# Side-chain replacements in a minibinder against a HicB family antitoxin

The target is a type II toxin-antitoxin system HicB family antitoxin from an Armatimonadota bacterium, possibly a single domain of it.

Target sequence: MTFTVVLVREEDGGYSVSVPALPGCFTQGDDLPEALRNSIEAIECHLESLHGHGDPIPSDVESCSVDVRHTREAVIYKVAVGAAQPKEVAVA

Starting binder: SKLSERSKKYLAFMLKELRKTHEDTPEYRKLAKIFEEILENNEASAAIYEQIREIFKKMGIPDATLDQAFYYLSR

Modelled complex:
Amino acid sequence: MTFTVVLVREEDGGYSVSVPALPGCFTQGDDLPEALRNSIEAIECHLESLHGHGDPIPSDVESCSVDVRHTREAVIYKVAVGAAQPKEVAVA
Amino acid sequence: SKLSERSKKYLAFMLKELRKTHEDTPEYRKLAKIFEEILENNEASAAIYEQIREIFKKMGIPDATLDQAFYYLSR
Repeated sequence: MTFTVVLVREEDGGYSVSVPALPGCFTQGDDLPEALRNSIEAIECHLESLHGHGDPIPSDVESCSVDVRHTREAVIYKVAVGAAQPKEVAVA
Repeated sequence: SKLSERSKKYLAFMLKELRKTHEDTPEYRKLAKIFEEILENNEASAAIYEQIREIFKKMGIPDATLDQAFYYLSR
């Protein structure tokens, strides 16, 4: 499955990451590759939390709004998750 | 248990984000002190996780964010 991630350049450097389909799922990285790797891990953590609580896993958004008033750069990626989800083994 | 460099970066980032909306609150000051100690000592205990949990609830921080913070602190 894939999720849209929004990466916003911070004034002090690096990127802050949010996931529109998963409110409250955020992370950061010191450069774009690190932020992307961290976003995959953060999404997997969030999905495990939803699964552990018996909550439904939402579908990715079809569109999202990005506030760029306070940043030099905003980047949008779709990241693939699920191929590395170990919770398939731990079906309780 | 020792914290990874990634976990320490995440904690510092979270304090920075929370300062934007909770600056000068008693709960933020408690949280900042706890996070600073974790970063300085390079470790967090289960008792520390529970303290953070209670502070997050009082600050109104969403459950998903709380679970993610615990994930980073446990790794």

All structures and changes in binding described here are computed, and none has been measured.

1. Changing binder glutamine 68 to tyrosine is predicted to stabilize the complex. In helix 4, the glutamine only rests against target Ala42. The tyrosine packs against target Thr27, Glu41, Ala42 and Cys45 and hydrogen-bonds to Thr27, so its long, polar-tipped ring seems suited to spanning the target's strand and helix. Binder Arg75 also gains a salt bridge with target Glu41. This mutant becomes the current lead.

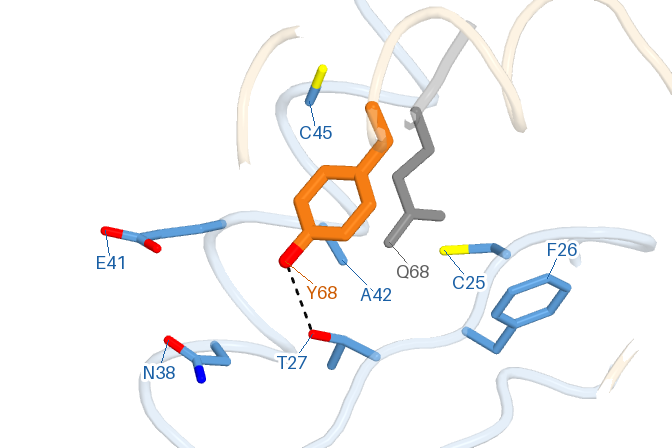
Glutamine 68 to tyrosine near target Thr27, Glu41, Ala42 and Cys45, with the old side chain gray, the new one orange and target residues blue. Dashes in these pictures mark polar contacts in a single prediction; the text follows the consensus of the predictions, so the two can differ.

2. With phenylalanine 13 to valine, leucine 18 to histidine and aspartate 63 to glutamate, computed binding goes down. Valine, in helix 1, keeps the phenylalanine's contacts with target Ser16 and Gln28 but misses Phe26 and Thr27. Positions 18 and 63 still meet target Phe26 and His53, respectively. Reduced coverage of the strands may matter, though no replacement is isolated.

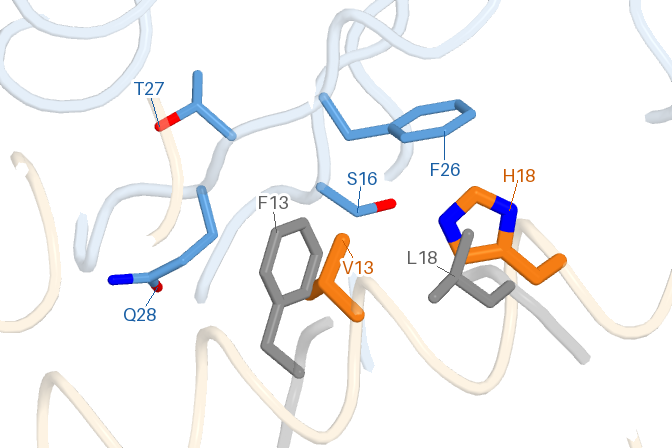
Phenylalanine 13 to valine and leucine 18 to histidine, with target Ser16, Phe26, Thr27 and Gln28.

3. Lysine 9 to arginine, aspartate 67 to serine and tyrosine 68 to aspartate together come out behind in the prediction. The binder shifts, and position 9 trades target Asp30 for Glu10 and Asp12. Position 67 loses its hydrogen bond to target Ser49, and Asp68 keeps none of the ring's contacts. The shorter side chains plausibly loosen the hold of helix 4.

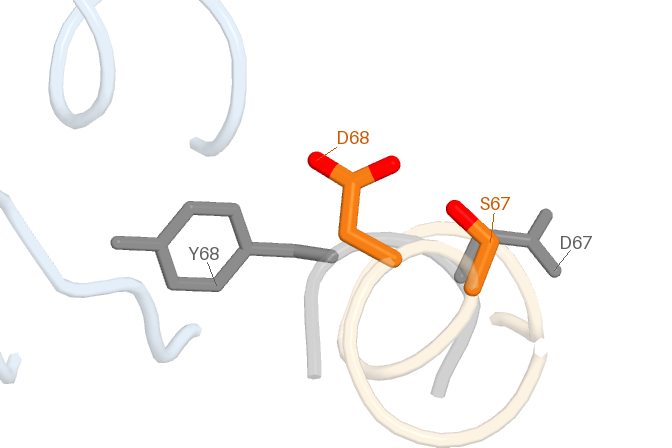
Tyrosine 68 to aspartate and aspartate 67 to serine, with the earlier binder overlaid on the new pose and no target residue near enough to draw.

4. The mutant with methionine 14 to tyrosine ranks far lower. The methionine lies against target Phe26 from helix 1, whereas the mutant cannot be placed reliably on the target. A rigid, bulky ring may not fit where a flexible chain does.

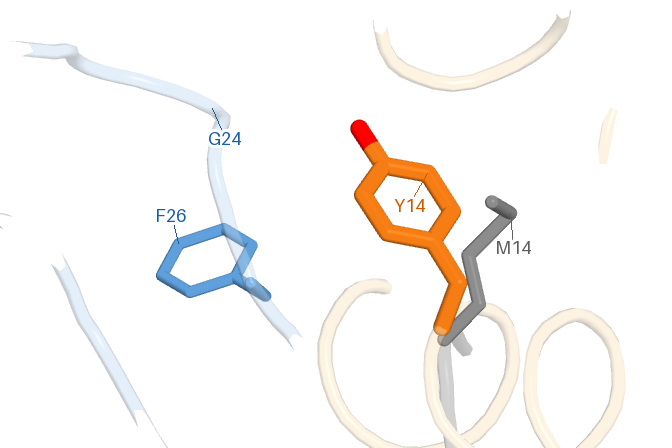
Methionine 14 to tyrosine beside target Gly24 and Phe26.

5. On changing tyrosine 68 to isoleucine, the modelled interaction gets weaker. Isoleucine packs against target Cys25, Cys45 and His46, giving up Thr27, Glu41 and Ala42, and binder Arg75 loses its salt bridge. Hydrophobicity alone appears insufficient without the tyrosine's reach and hydrogen bond.

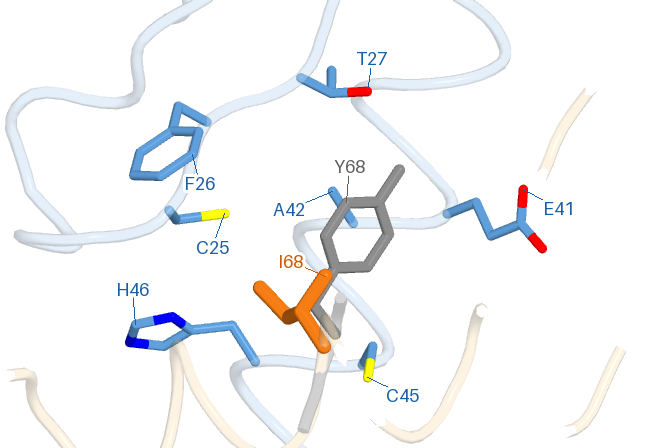
Tyrosine 68 to isoleucine among target Cys25, Thr27, Glu41, Ala42, Cys45 and His46.

6. Combining lysine 20 to valine, aspartate 63 to tyrosine and alanine 64 to valine is predicted to destabilize the complex. Position 20 stays clear of the target. Tyr63 keeps target His53, adds Ser49 and Leu50, and hydrogen-bonds to Asp55, while Val64 adds target Leu50 to His46. This broader contact does not explain the outcome.

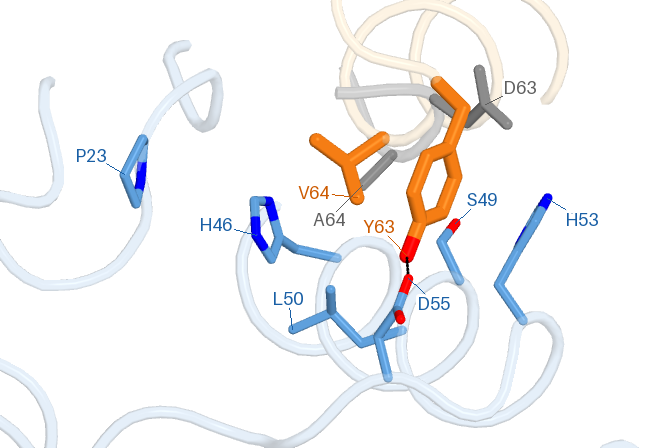
Aspartate 63 to tyrosine and alanine 64 to valine near target His46, Ser49, Leu50, His53 and Asp55.

7. Computed binding goes down with phenylalanine 13 to lysine, lysine 16 to tyrosine and glutamate 17 to alanine. Lys13 forms a salt bridge with target Asp12 and a hydrogen bond with Gln28, but leaves Ser16, Phe26 and Thr27. Position 16 forfeits its salt bridge to target Glu10, and Ala17 only grazes target Phe26. The new polar links apparently fail to repay these losses.

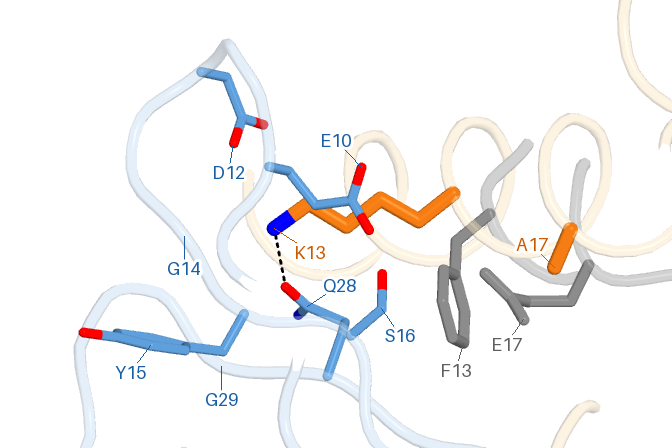
Phenylalanine 13 to lysine and glutamate 17 to alanine, with target Glu10, Asp12, Ser16 and Gln28.

8. A mutant carrying tyrosine 10 to methionine, aspartate 67 to glycine and tyrosine 72 to alanine comes out far behind in the prediction. No dependable binding arrangement emerges. In the current lead these residues hydrogen-bond to the target's Phe26 backbone, Ser49 and Gln28, respectively. The new side chains cannot do likewise, and glycine may also weaken helix 4, but their shares cannot be separated.

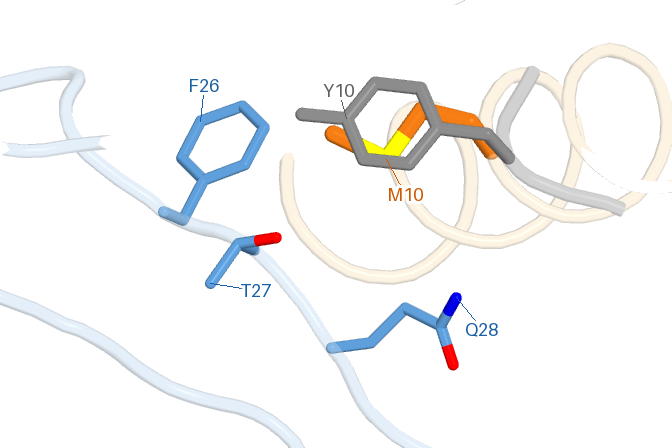
Tyrosine 10 to methionine, overlaid on the earlier pose beside target Phe26, Thr27 and Gln28.

9. With phenylalanine 13 to glutamine, proline 62 to phenylalanine and tyrosine 68 to phenylalanine, the modelled interaction gets much weaker. The binder's placement becomes uncertain. The replacements remove a ring from the target's strands, a loop proline that skims target Pro23 and His46, and the hydroxyl that bonds to target Thr27. Any of these could contribute.

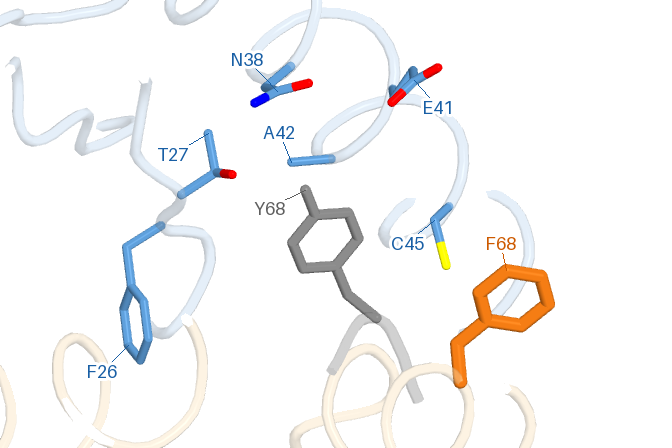
Tyrosine 68 to phenylalanine, overlaid on the earlier pose near target Thr27, Glu41, Ala42 and Cys45.

10. Tyrosine 10 to leucine ranks lower. Leucine packs against target Phe26 and Thr27, but lacks the tyrosine's hydrogen bond to the Phe26 backbone and its contact with Gln28. Binder Phe13 also slips off target Thr27 and Gln28, suggesting that the tyrosine helps seat helix 1 along this strand.

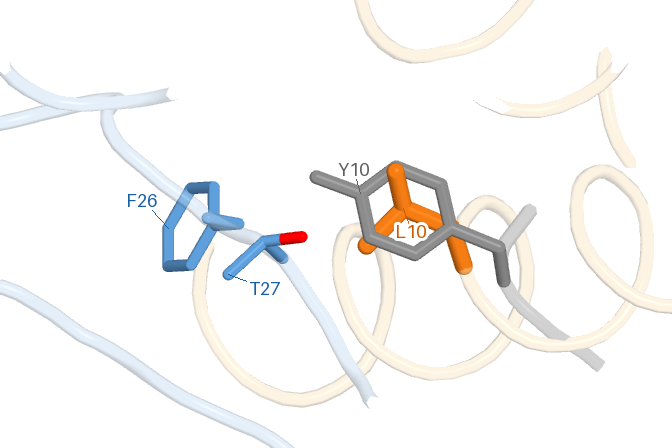
Tyrosine 10 to leucine near target Phe26 and Thr27, with the earlier binder overlaid on the new pose.

11. Shortening glutamate 17 to aspartate sends computed binding sharply down. The glutamate leans on target Phe26, and the mutant finds no reliable position. Aspartate holds its charge nearer the backbone and suits helices less well, which may matter more than lost reach, since mutant 7 retains a pose with alanine here.

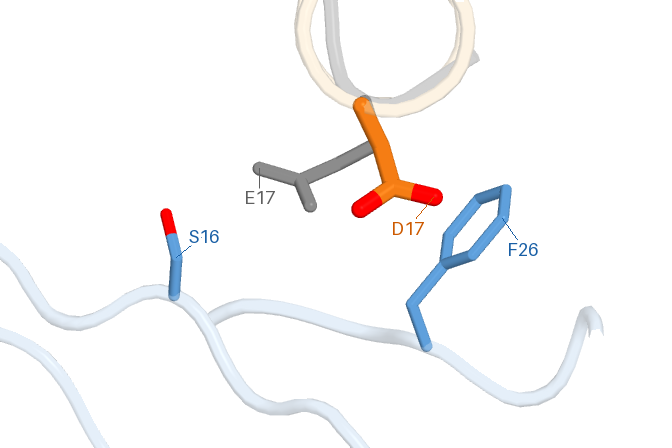
Glutamate 17 to aspartate, overlaid on the earlier pose near target Ser16 and Phe26.

12. Tyrosine 10 to arginine, glutamate 17 to arginine and tyrosine 68 to glutamate are together predicted to destabilize the complex. Arg10 exchanges the tyrosine's contacts for a hydrogen bond to target Thr27 and a salt bridge with Glu41, and Arg17 still meets target Phe26. Glu68 retains only target Cys45. New charge pairing seems not to compensate for the missing rings.

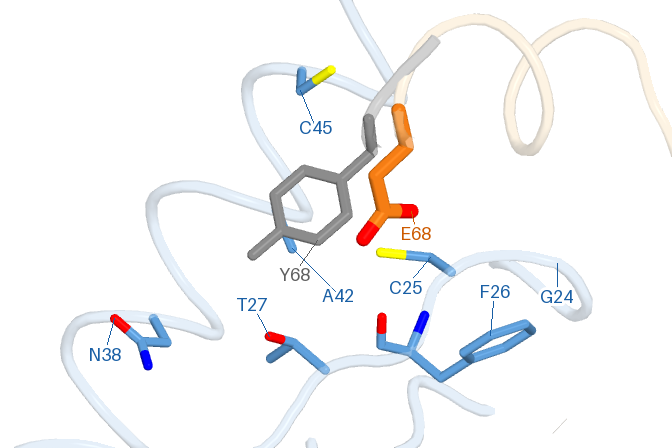
Tyrosine 68 to glutamate near target Cys25, Thr27, Ala42 and Cys45.

13. Lysine 9 to arginine, made alone, leaves computed binding about the same. The salt bridge moves from target Asp30 to Asp12, both in loops, and either positive side chain appears to serve. The drop in mutant 3 therefore more likely comes from helix 4. The current lead is still mutant 1.

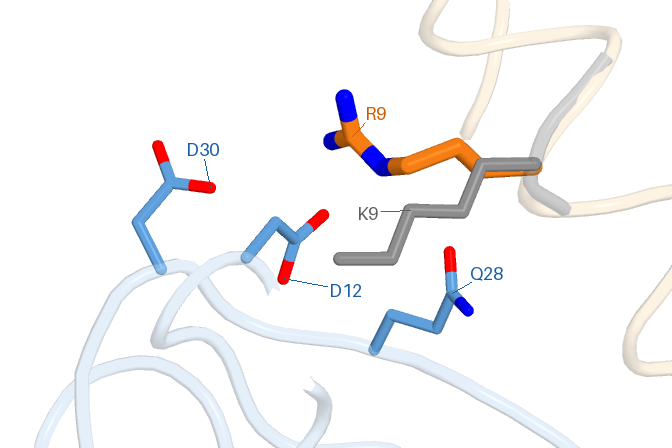
Lysine 9 to arginine near target Asp12, Gln28 and Asp30, with the earlier binder overlaid on the new pose.

14. With arginine 6 to lysine, methionine 14 to leucine and lysine 16 to arginine, the modelled interaction gets stronger. In helix 1, Arg6 has no lasting partner in the current lead, whereas Lys6 forms salt bridges with target Asp30 and Glu34. Leu14 only brushes target Phe26, and position 16 loses target Glu10. The new bridges are a plausible but unisolated cause. All three replacements are carried forward.

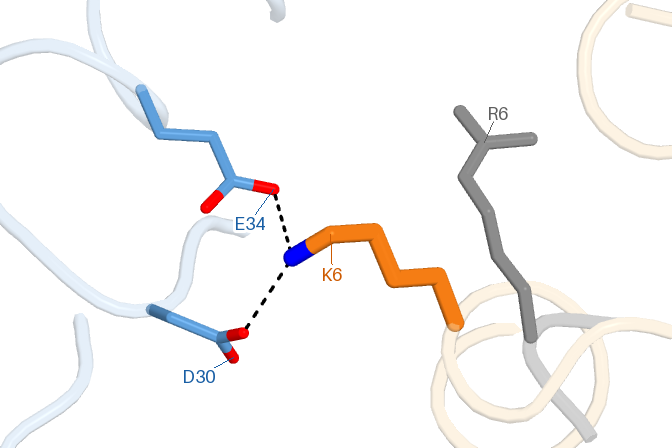
Arginine 6 to lysine beside target Asp30 and Glu34.

15. Changing the terminal arginine 75 to tyrosine comes out behind in the prediction. The arginine hydrogen-bonds to target Asn38 and pairs with Glu41, while the uncharged tyrosine holds neither. Binder Lys6 also loses its salt bridges, so the cost may extend beyond the tail.

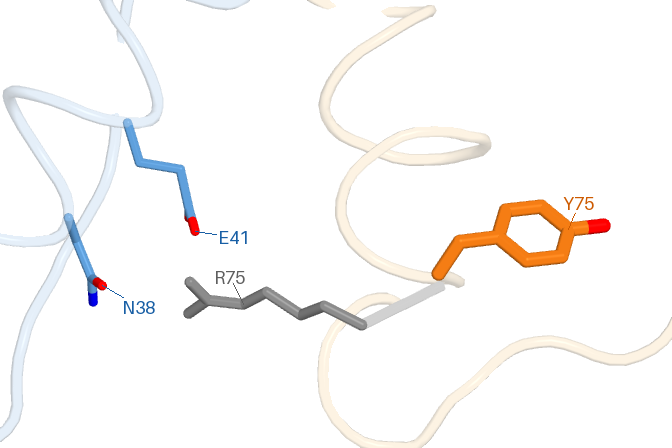
Arginine 75 to tyrosine near target Asn38 and Glu41.

16. Computed binding goes up with aspartate 63 to isoleucine. Both residues pack against target His53 from helix 4, so the contacts alone do not explain the gain. A compact nonpolar group may sit against the histidine ring without the cost of stripping water from a charge. This mutant becomes the current lead.

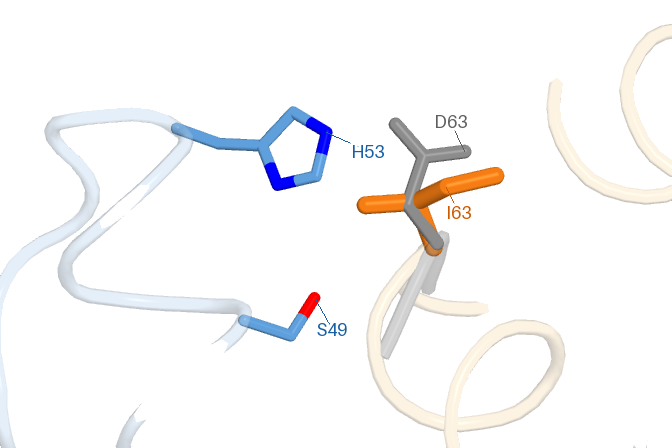
Aspartate 63 to isoleucine beside target Ser49 and His53.

17. The combination of phenylalanine 13 to threonine, threonine 21 to glutamate and arginine 29 to glutamate ranks lower. Thr13 keeps only target Gln28, losing Ser16, Phe26 and Thr27. Positions 21 and 29 hold no target residue before or after, though their added negative charge could be unfavorable toward this acidic target.

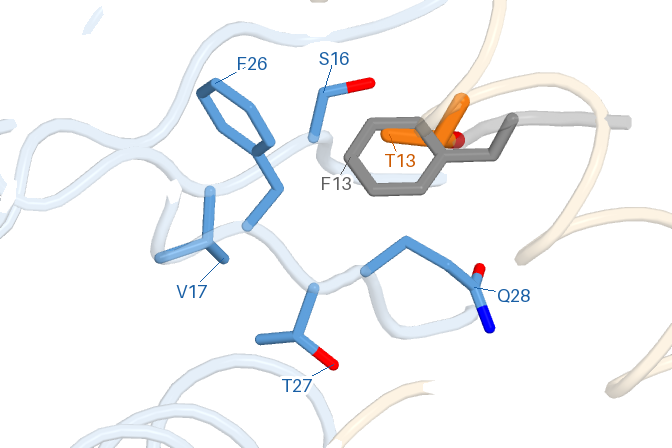
Phenylalanine 13 to threonine with target Ser16, Phe26, Thr27 and Gln28.

18. Lysine 9 to glutamate, phenylalanine 13 to isoleucine and leucine 14 to glutamine are predicted to destabilize the complex greatly. The mutant has no trustworthy pose. Lys9 pairs with target Asp12 and Asp30, so reversing its charge probably brings repulsion. The accompanying changes at the target's strands, near Phe26, may also contribute.

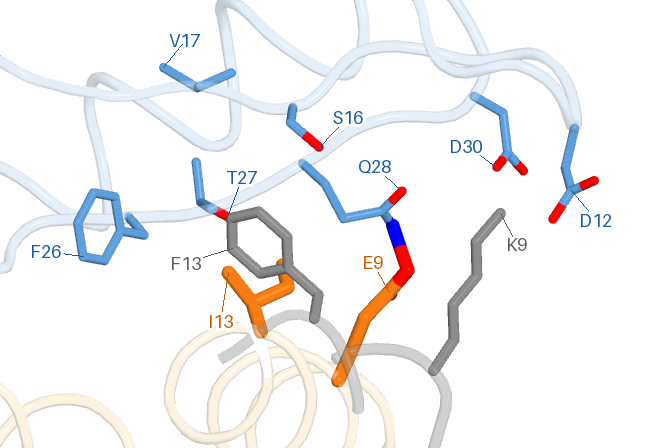
Phenylalanine 13 to isoleucine and lysine 9 to glutamate near target Asp12, Ser16, Phe26, Gln28 and Asp30.

19. With leucine 11 to valine, phenylalanine 13 to threonine and glutamate 36 to aspartate, the mutant comes out ahead in the prediction. Thr13 leaves target Phe26 and Thr27 but keeps Ser16 and Gln28. Binder Tyr10 now packs against target Thr27, and binder Arg16 hydrogen-bonds to target Ser16. Positions 11 and 36 remain off the interface. Since mutant 17 also carries Thr13, the gain seems to depend on the accompanying replacements, in a way the contacts leave unclear. All three are kept.

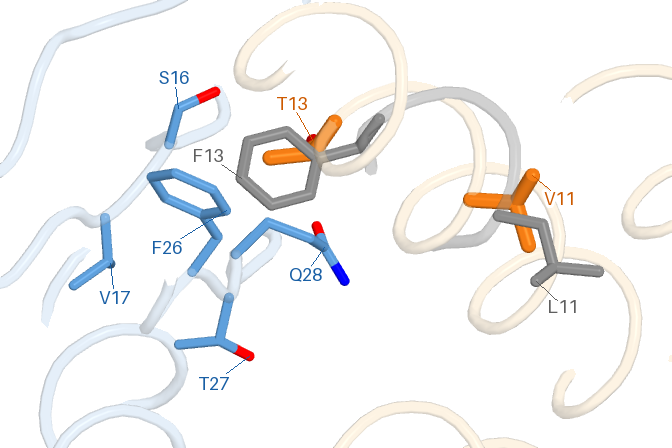
Phenylalanine 13 to threonine and leucine 11 to valine, with target Ser16, Phe26, Thr27 and Gln28.

Mutant 19 is the best design overall, ranking far higher than the starting binder, with a confidently predicted interface. It accumulates the replacements of mutants 1, 14, 16 and 19.

Final binder: SKLSEKSKKYVATLLRELRKTHEDTPEYRKLAKIFDEILENNEASAAIYEQIREIFKKMGIPIATLDYAFYYLSR

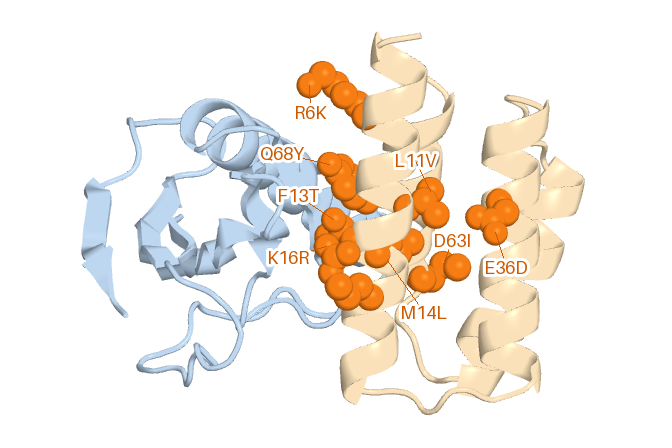
The final complex, with the target pale blue, the binder pale orange and side chains that differ from the start as orange spheres.

Along binder helix 4, the predictions favor tyrosine at 68, spanning target Thr27, Ala42 and Cys45, and compact, nonpolar isoleucine at 63 against target His53. Binder Ala64 meets target His46, while binder Thr65, Asp67, Tyr71 and Tyr72 hydrogen-bond to the target's Gly24 backbone, Ser49, Glu41 and Gln28, respectively. Arginine is preferred to tyrosine at 75, although it has no steady contact in the final model.

Along helix 1, the predictions favor positive side chains at 6, 9 and 16, facing target Asp30, Glu34 and Glu10. Tyr10 and Glu17 lie against the target strand at Thr27 and Phe26. Position 13, over target Ser16 and Gln28, accepts phenylalanine or, in a suitable background, threonine.

The predictions most clearly disfavor tyrosine at 14 and aspartate at 17, followed by aliphatic substitutes for Tyr10 and Tyr68. Negative charge at 9 or 68 also looks unfavorable, though it is tried only in combination. Additional contacts do not by themselves improve predicted binding to this target.